# Shaping a minibinder against adenylyl-sulfate kinase

The target was a bacterial adenylyl-sulfate kinase, an enzyme of sulfate activation. Its binding site combined a largely hydrophobic helical surface with a neighboring strand and loops, bordered by charged side chains.

Target sequence: MENGKLDRGFTLWFTGLSGAGKTTIAEIVEKELRRRIGSVEVLDGDIVRTNLSKGLGFSREDRDTNVLRIGFVANILTRNGVGVIVSAISPFKEVRDQVRHQIGEDFVEIFVDAPVEVCAERDVKGLYKKAYSGEIPQFTGVSDPYEPPTAPELHIKTNQEEPRESAARVVALLEEKGYLEPVEELNRA

Starting sequence of the 65-residue minibinder: LEETRRRLIAVFEKAFPPKEAKRMVDNLMLAFKRRPGKDGERFFQDLKREAEPFIKRVKEEEAAQ

Folding the sequences together gives this model.
């Protein structure tokens, strides 16, 4: 193993409300992983909807279909040695757990947790304002439910830690699980 | 390996936009190249078999629209 890779694929699955911090943390993690391993694929929920799930709406059935499509891609990549990062609200626990079952022990669920009130205050794109006014129907955390994971591999509370600190916890978890060699090991080479 | 890559892209394009299919296959080929004793035909057949049920489902869903 030359660059800290152990020839195992994995799926980092970031779940949580819009505005909780999933993409910010995932981007930091992505940059670090690309330094350490040769094959990294990012499946961001917004990008996936634009390119892979175009034509799906926001009903529960459509949201579950989108999550299952992401899970299918992640599973194939993971089984074949690719490090996968998923960043998606993925609001329904049952479907996340179906993906967990399909991928198995290489599924690493990261719950990016912030209260909906904090997410709404952050409201970078004005989406929460539109959701509360009714301009956007079927908005997770406002008019539609979000079901937290009950046994995530990591629980990050973004109102209590900085994004870089949170990303470091994710990377350390991958080292602990054997997907990455610890940084001091790489530096000794 | 170029033949294996080309054939996999054709498979993935059945359910994914061409740009995304190519990117996914390039990541898979990069991981495959690191394996000792690699066999391109077996790799292609294994991946096709893994992908086939979901490609079929995606196509059926699109046709039902």
């Amino acid at each position: 193993m030359e660059n800290g890779k152990l020839d195992r694929g994995f799926t980092l699955w970031f779940t949580g409300l819009s505005g909780a911090g999933k993409t910010t943390i995932a981007e930091i993690v992505e940059k670090e992983l690309r330094r350490r391993i040769g094959s990294v694929e990012v499946l961001d929920g917004d990008i996936v909807r634009t390119n892979l799930s175009k034509g799906l709406g926001f009903s529960r059935e459509d949201r579950d279909t989108n999550v299952l499509r992401i899970g299918f891609v992640a599973n194939i990549l993971t089984r074949n040695g690719v490090g996968v990062i998923v960043s998606a609200i993925s609001p329904f626990k049952e479907v996340r757990d179906q993906v967990r079952h399909q991928i198995g022990e290489d599924f690493v669920e990261i719950f990016v947790d912030a209260p909906v009130e904090v997410c709404a205050e952050r409201d970078v794109k004005g989406l929460y304002k539109k959701a509360y006014s009714g301009e956007i129907p079927q908005f997770t955390g406002v008019s539609d439910p979000y079901e937290p994971p009950t046994a995530p591999e990591l629980h990050i509370k973004t109102n209590q830690e900085e994004p870089r600190e949170s990303a470091a916890r994710v990377v350390a978890l991958l080292e602990e699980k054997g997907y990455l060699e610890p940084v001091e090991e790489l530096n000794r080479a | 390996l170029e033949e294996t890559r080309r054939r996999l892209i054709a498979v993935f394009e059945k359910a994914f936009p061409p740009k995304e299919a190519k990117r996914m296959v390039d990541n898979l080929m990069l991981a495959f190249k690191r394996r000792p004793g690699k066999d391109g035909e077996r790799f292609f057949q294994d991946l096709k078999r893994e992908a086939e049920p979901f490609i079929k489902r995606v196509k059926e869903e699109e046709a039902a629209q």

All structures here were modeled, so every effect on binding is a prediction rather than a measurement. Each step applied substitutions to the baseline, meaning the best binder up to that point.

## Helices 2 and 3 against the target

Step 1 combined R34L, R42S and V58L. Binder R34 had hydrogen-bonded to target S39, close to the like charge of target K5. Binder R42 had made no lasting contact, and V58 had only grazed target R69. Predicted binding after these substitutions was reduced, and the baseline stayed.

The variant could not be placed reliably on the target. Losing the R34 hydrogen bond may have mattered, but the three effects could not be separated.

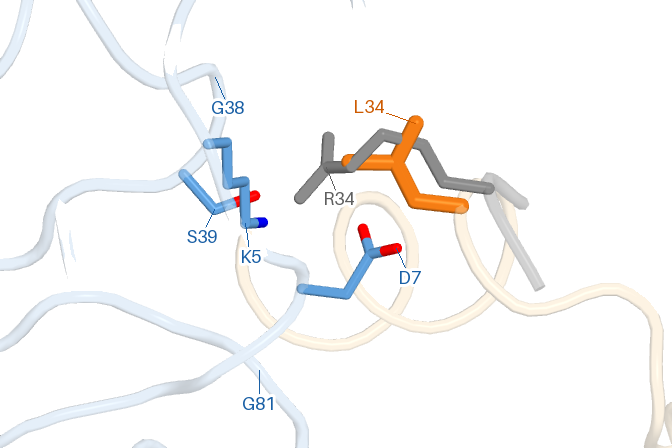
R34L near target K5, D7 and S39, with the variant laid onto the earlier pose, the old side chain gray, the new one orange and target residues blue. The close-ups each come from a single predicted structure, whose polar contacts are dashed; only those that persist from model to model count as bonds in the text.

Step 2 introduced P17S, L28N and L47S. Binder P17, in a loop, had rested on target N51. On binder helix 2, L28 had packed against target I76, L77 and N80, while L47 on helix 3 had brushed target I76 and N80. The set was predicted to compromise affinity and was dropped.

No dependable pose emerged. Replacing two leucines with polar residues plausibly left a hydrophobic patch poorly covered, although P17S could also have contributed.

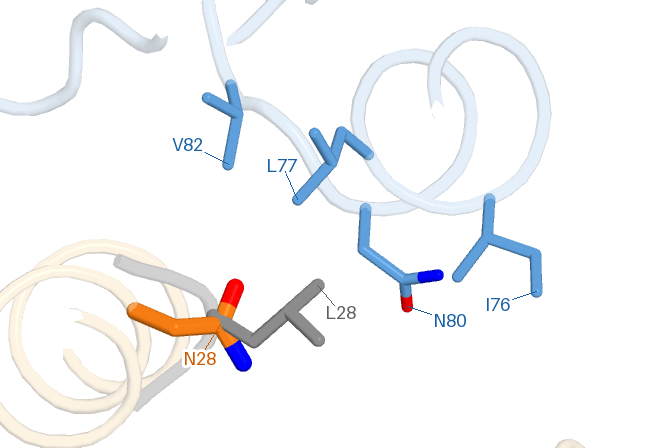
L28N, laid onto the earlier pose, beside target I76, L77, N80 and V82.

Step 3 made V58E alone, replacing the helix 3 valine that lightly touched target R69. For V58E, predicted binding was far lower, so valine remained.

The model gave no trustworthy arrangement, and the contacts did not explain so large a loss. Glutamate beside arginine looks attractive, but partly burying a charge can cost more than a salt bridge returns, which may have happened here.

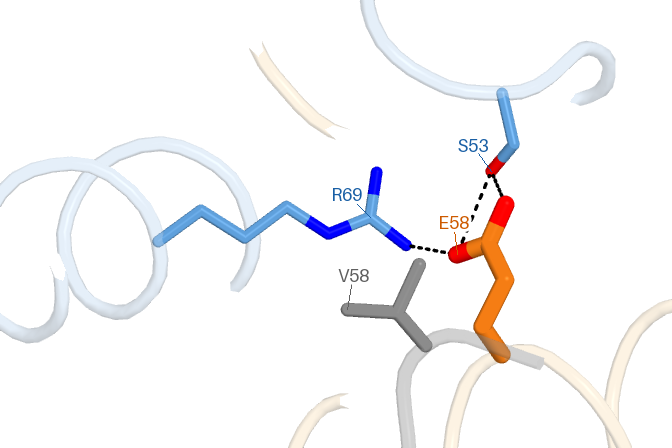
V58E with target S53 and R69.

Step 4 placed two tyrosines on helix 3, E50Y and A51Y. Binder E50 had hydrogen-bonded to target N80, and A51 had just reached target F72 and I76. This variant's computed binding was weaker than that of the baseline, and it was set aside.

Its position on the target was uncertain. Adjacent aromatic rings may have crowded the interface, or the glutamate may have been missed.

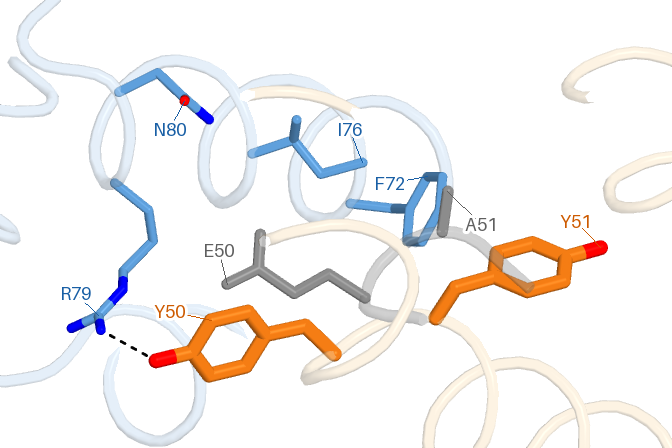
E50Y and A51Y facing target F72, I76, R79 and N80.

Step 5 combined E20Q, F54N and E61W. Binder E20 had lain against target N51, F54 had packed against target F72, and E61 had formed a salt bridge with target R69. When these substitutions entered the baseline, predicted binding was greatly weakened, and none was kept.

No convincing complex was obtained. Removing both an aromatic contact and a charge pair from helix 3 was a likely cause, though neither loss was tested alone.

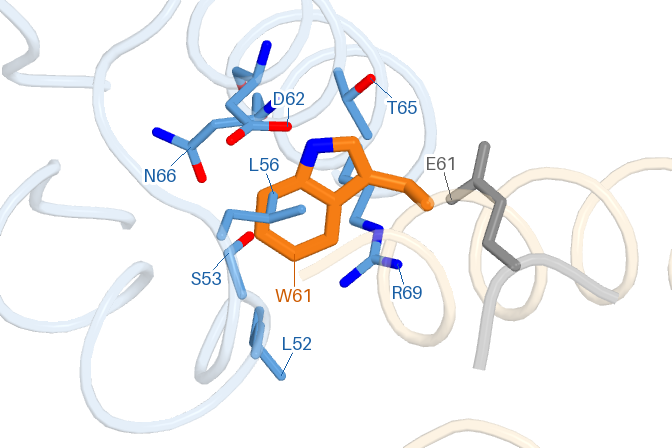
E61W, laid onto the earlier pose, near target L56, T65, N66 and R69.

## The target's I76 patch and E41 strand

Step 6 paired E20A with L47I. Binder E20, on helix 2, had contacted target N51, and L47 had skimmed target I76 and N80. Following these substitutions, the target was expected to be bound better, and the variant became the baseline.

Binder A20 made no consistent contact, while I47 kept the same light touches as leucine. The contacts therefore did not explain the gain. Alanine may have stabilized its helix, or isoleucine may have fitted better.

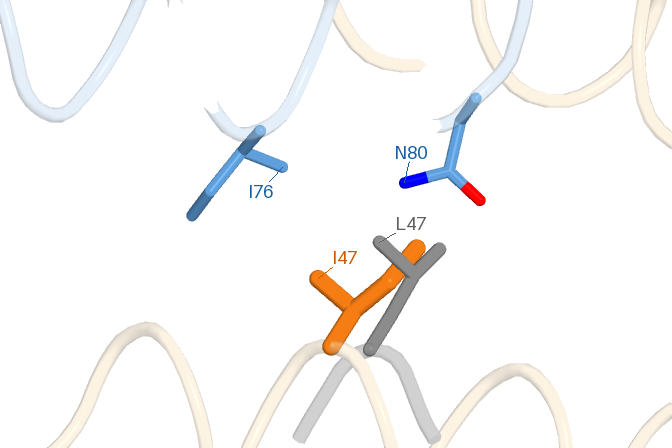
L47I beside target I76 and N80.

Step 7 brought R23E, L30V and V58N. On helix 2, binder R23 had packed against target E41 and formed a salt bridge with it. Binder L30 had grazed target G38 and S39, as V58 had target R69. Modeled binding after these changes was reduced, so they were discarded.

Binder E23 now put a negative charge next to target E41, V30 leaned on target G38, and N58 still scarcely reached target R69. Turning attraction into repulsion was the most plausible cause, though it was not isolated.

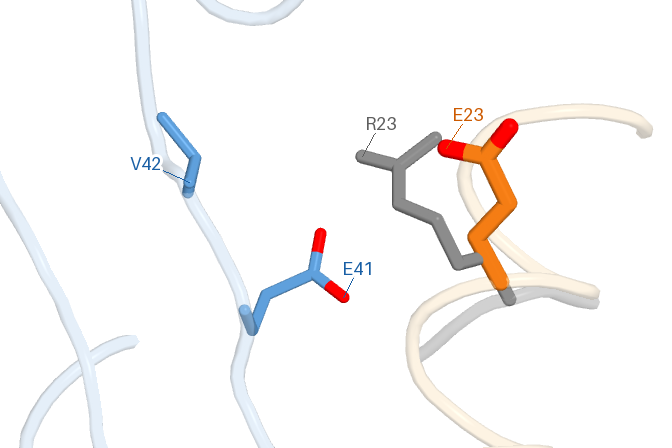
R23E next to target E41 and V42.

Step 8 tested I47T, where the binder's isoleucine had made glancing contact with target I76 and N80. The substitution was predicted to compromise affinity, and isoleucine stayed.

Threonine touched the same residues as lightly, and binder R35 gained packing against target N80, so no lost contact explained the result. A smaller, more polar side chain may have supported the local hydrophobic packing less well, consistent with the earlier set containing L47S.

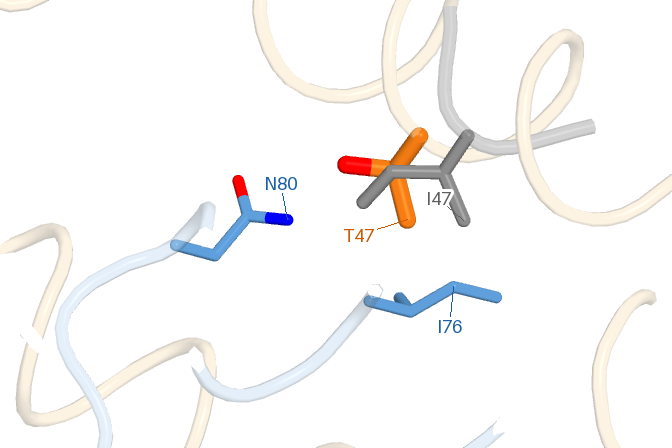
I47T with target I76 and N80.

Step 9 combined N27H, E50L and V58W. Binder N27, on helix 2, had nestled against target S39 and V82 while hydrogen-bonding to target E41 and the V40 backbone. In this baseline, binder E50 had rested on target I76, and V58 had brushed target R69. Predicted binding for the combination was lower, and the baseline held.

Binder H27 kept a hydrogen bond to target E41 and packed against E41 and L43, but lost the backbone bond. Binder L50 met target I76 and R79, and W58 met target T65 and R69. The binder shifted, gaining contacts through its F12, F16 and R34 while losing others, including the salt bridge from R23 to target E41. The added packing apparently failed to repay the disturbed polar interactions.

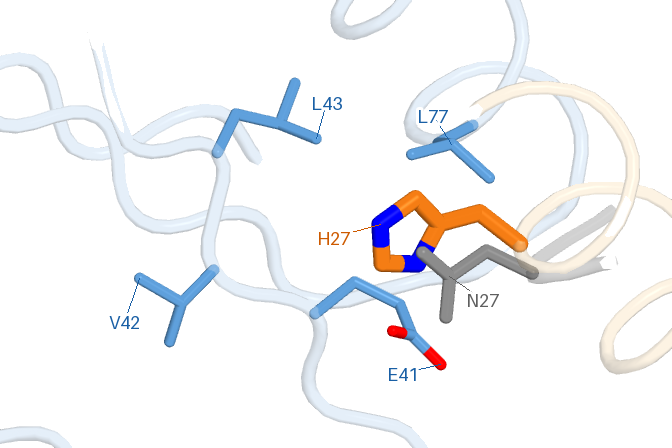
N27H near target E41, V42, L43 and L77, with the old binder laid onto the new pose.

Step 10 made A31G, removing a helix 2 methyl group where the binder had packed against target G81. This variant's predicted binding was weaker than the baseline's, so alanine was retained.

Binder G31 only skimmed target S39 and N80. Glycine probably gave up a snug fit against the target loop and may also have loosened the helix.

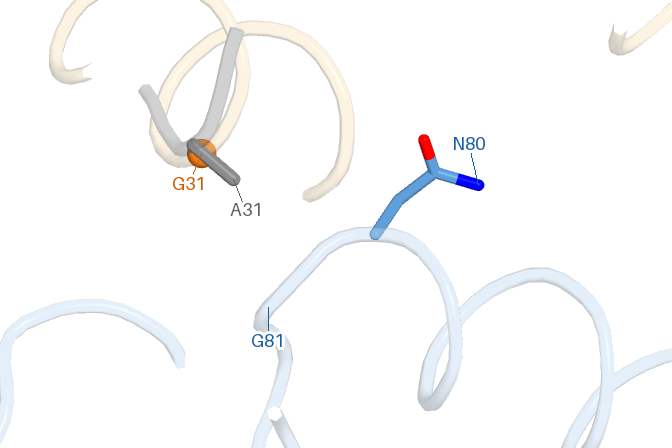
A31G opposite target N80 and G81.

## The helix 3 face and its neighbors

Step 11 introduced A51L on helix 3, where alanine had hardly reached target F72 and I76. With leucine in place, predicted binding was greatly improved, and this design became the baseline.

Binder L51 packed against target I76. Farther along the helix, V58 settled onto target L52 and R69, and E62 formed a salt bridge with target R69, although binder M24 lost contact with target V73. Leucine likely filled spare room and seated the helix better. Tyrosine, tried here alongside E50Y, may have been too bulky to do the same.

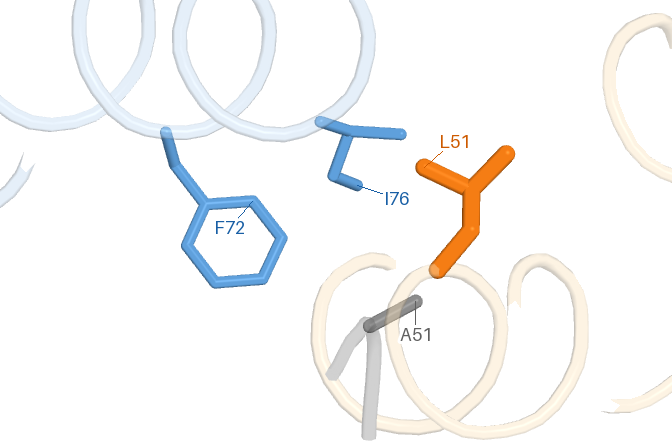
A51L facing target F72 and I76.

Step 12 paired N27Y with F43Y. Binder N27 had hydrogen-bonded to target S39, V40 and E41 and also contacted V82. Binder F43, on helix 3, had lain against target N80. Following these substitutions, the target was expected to be bound far worse, and both were dropped.

Binder Y27 packed against target L43 without those hydrogen bonds, and Y43 only grazed target N80. The pose moved, restoring binder M24's contact with target V73 but separating binder R23 and M24 from target E41. As with histidine, a ring at position 27 seemed to disrupt the polar network, though neither ring was tested alone.

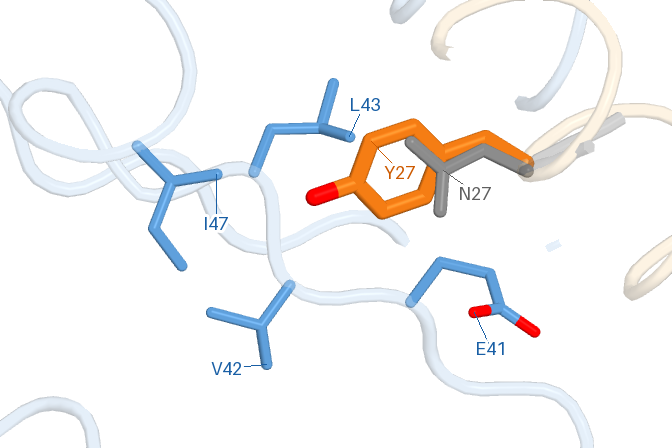
N27Y near target E41, V42, L43 and I47, with the old binder laid onto the new pose.

Step 13 tested L51I, exchanging the leucine that rested on target I76 for its isomer. For L51I, computed binding was lower, and leucine stayed.

Isoleucine still contacted target I76, but binder F54 lost its packing against target L52. Branching nearer the backbone may have altered how the helix sat, suggesting that shape mattered as well as hydrophobicity.

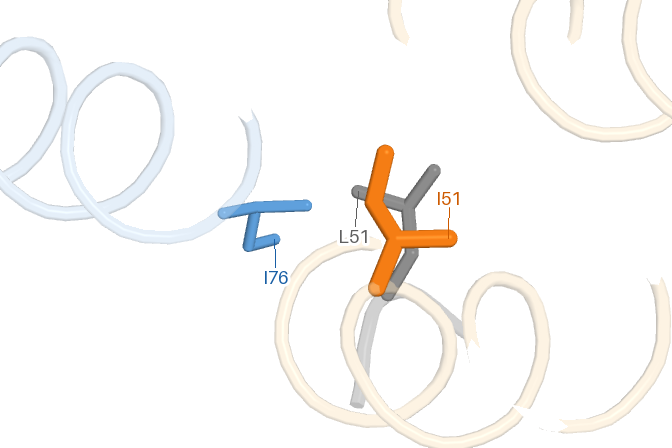
L51I beside target I76.

## The charged rim and the binder's loops

Step 14 combined E50Y and V58E. By now, binder E50 packed against target I76 and formed a salt bridge with target R79, while V58 lay on target L52 and R69. Predicted binding after the pair was sharply reduced, leaving the baseline unchanged.

No reliable pose was found. Tyrosine could not preserve the salt bridge, and glutamate put a charge at a hydrophobic contact. Both may have contributed, and V58E alone had already been very costly in the starting design.

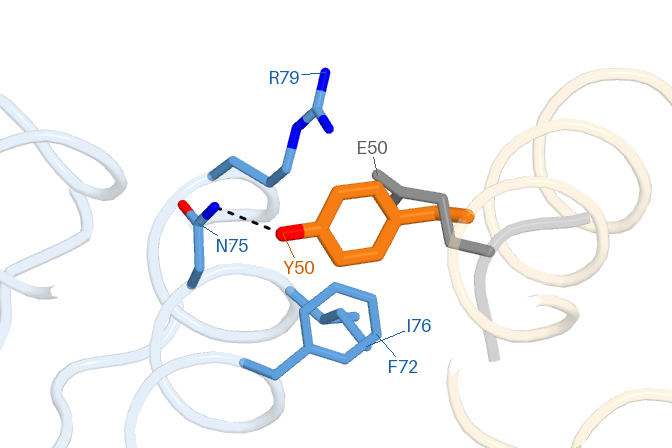
E50Y among target F72, N75, I76 and R79.

Step 15 introduced P17G, P36G and F43L. Of the binder's two loop prolines, P17 had rested on target N51 and P36 had made no persistent contact. Binder F43 had packed against target N80. The set was predicted to boost affinity and was carried forward.

The backbone of binder G17 hydrogen-bonded to target N51, G36 still had no regular partner, and L43 kept the contact with target N80. Binder R34 gained packing against target I37, and R35 against target N80 and G81, while binder N27 lost its backbone bond to target S39. More flexible loops may have allowed a closer fit, but no single substitution could be credited.

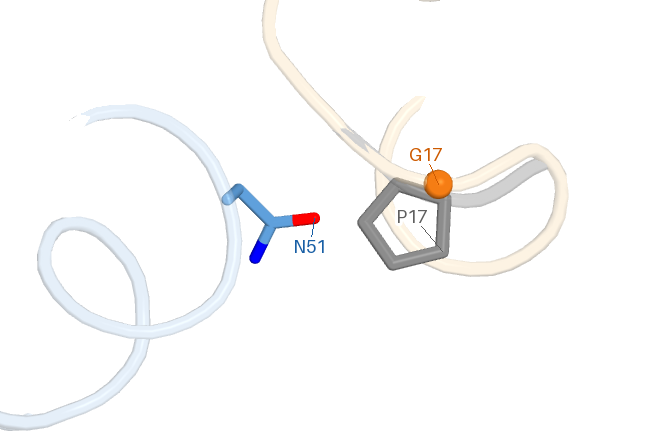
P17G with target N51.

## What this target wants from a binder

The best design overall came from step 15 and carried P17G, E20A, P36G, F43L, L47I and A51L. Its predicted binding was far better than that of the start, and its interface was modeled with confidence.

Final sequence: LEETRRRLIAVFEKAFGPKAAKRMVDNLMLAFKRRGGKDGERLFQDIKRELEPFIKRVKEEEAAQ

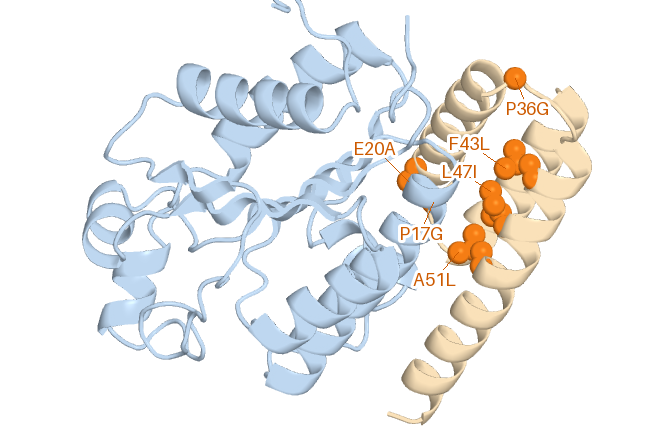
The whole final complex, with the target pale blue, the binder pale orange and side chains that differ from the start as orange spheres.

The predictions favored a closely fitted hydrophobic face on binder helix 3. Single substitutions gave the clearest support for leucine at 51 and isoleucine over threonine at 47, both against target I76, and for valine over glutamate at 58, against target L52 and R69. Binder F16, L28 and F54 covered more of the hydrophobic surface, while alanine at 31 suited the close approach to target G81.

Around that core, the favored designs had matched polar partners. Binder R23 paired with target E41, and the compact N27 hydrogen-bonded to the same strand. Binder E50 paired with target R79, and E61 and E62 with target R69. Binder R34 reached target D7, and R35 bonded to the backbone of target R79 and N80. Alanine at 20, glycines at 17 and 36, and leucine at 43 were supported only in combinations.

The predictions argued against glutamate at binder position 58, glycine at 31, threonine at 47 and isoleucine in place of leucine at 51. With less certainty, because other substitutions accompanied them, they also disfavored rings at 27, a negative charge at 23, polar replacements at 28 and 54, and giving up the glutamate at 50.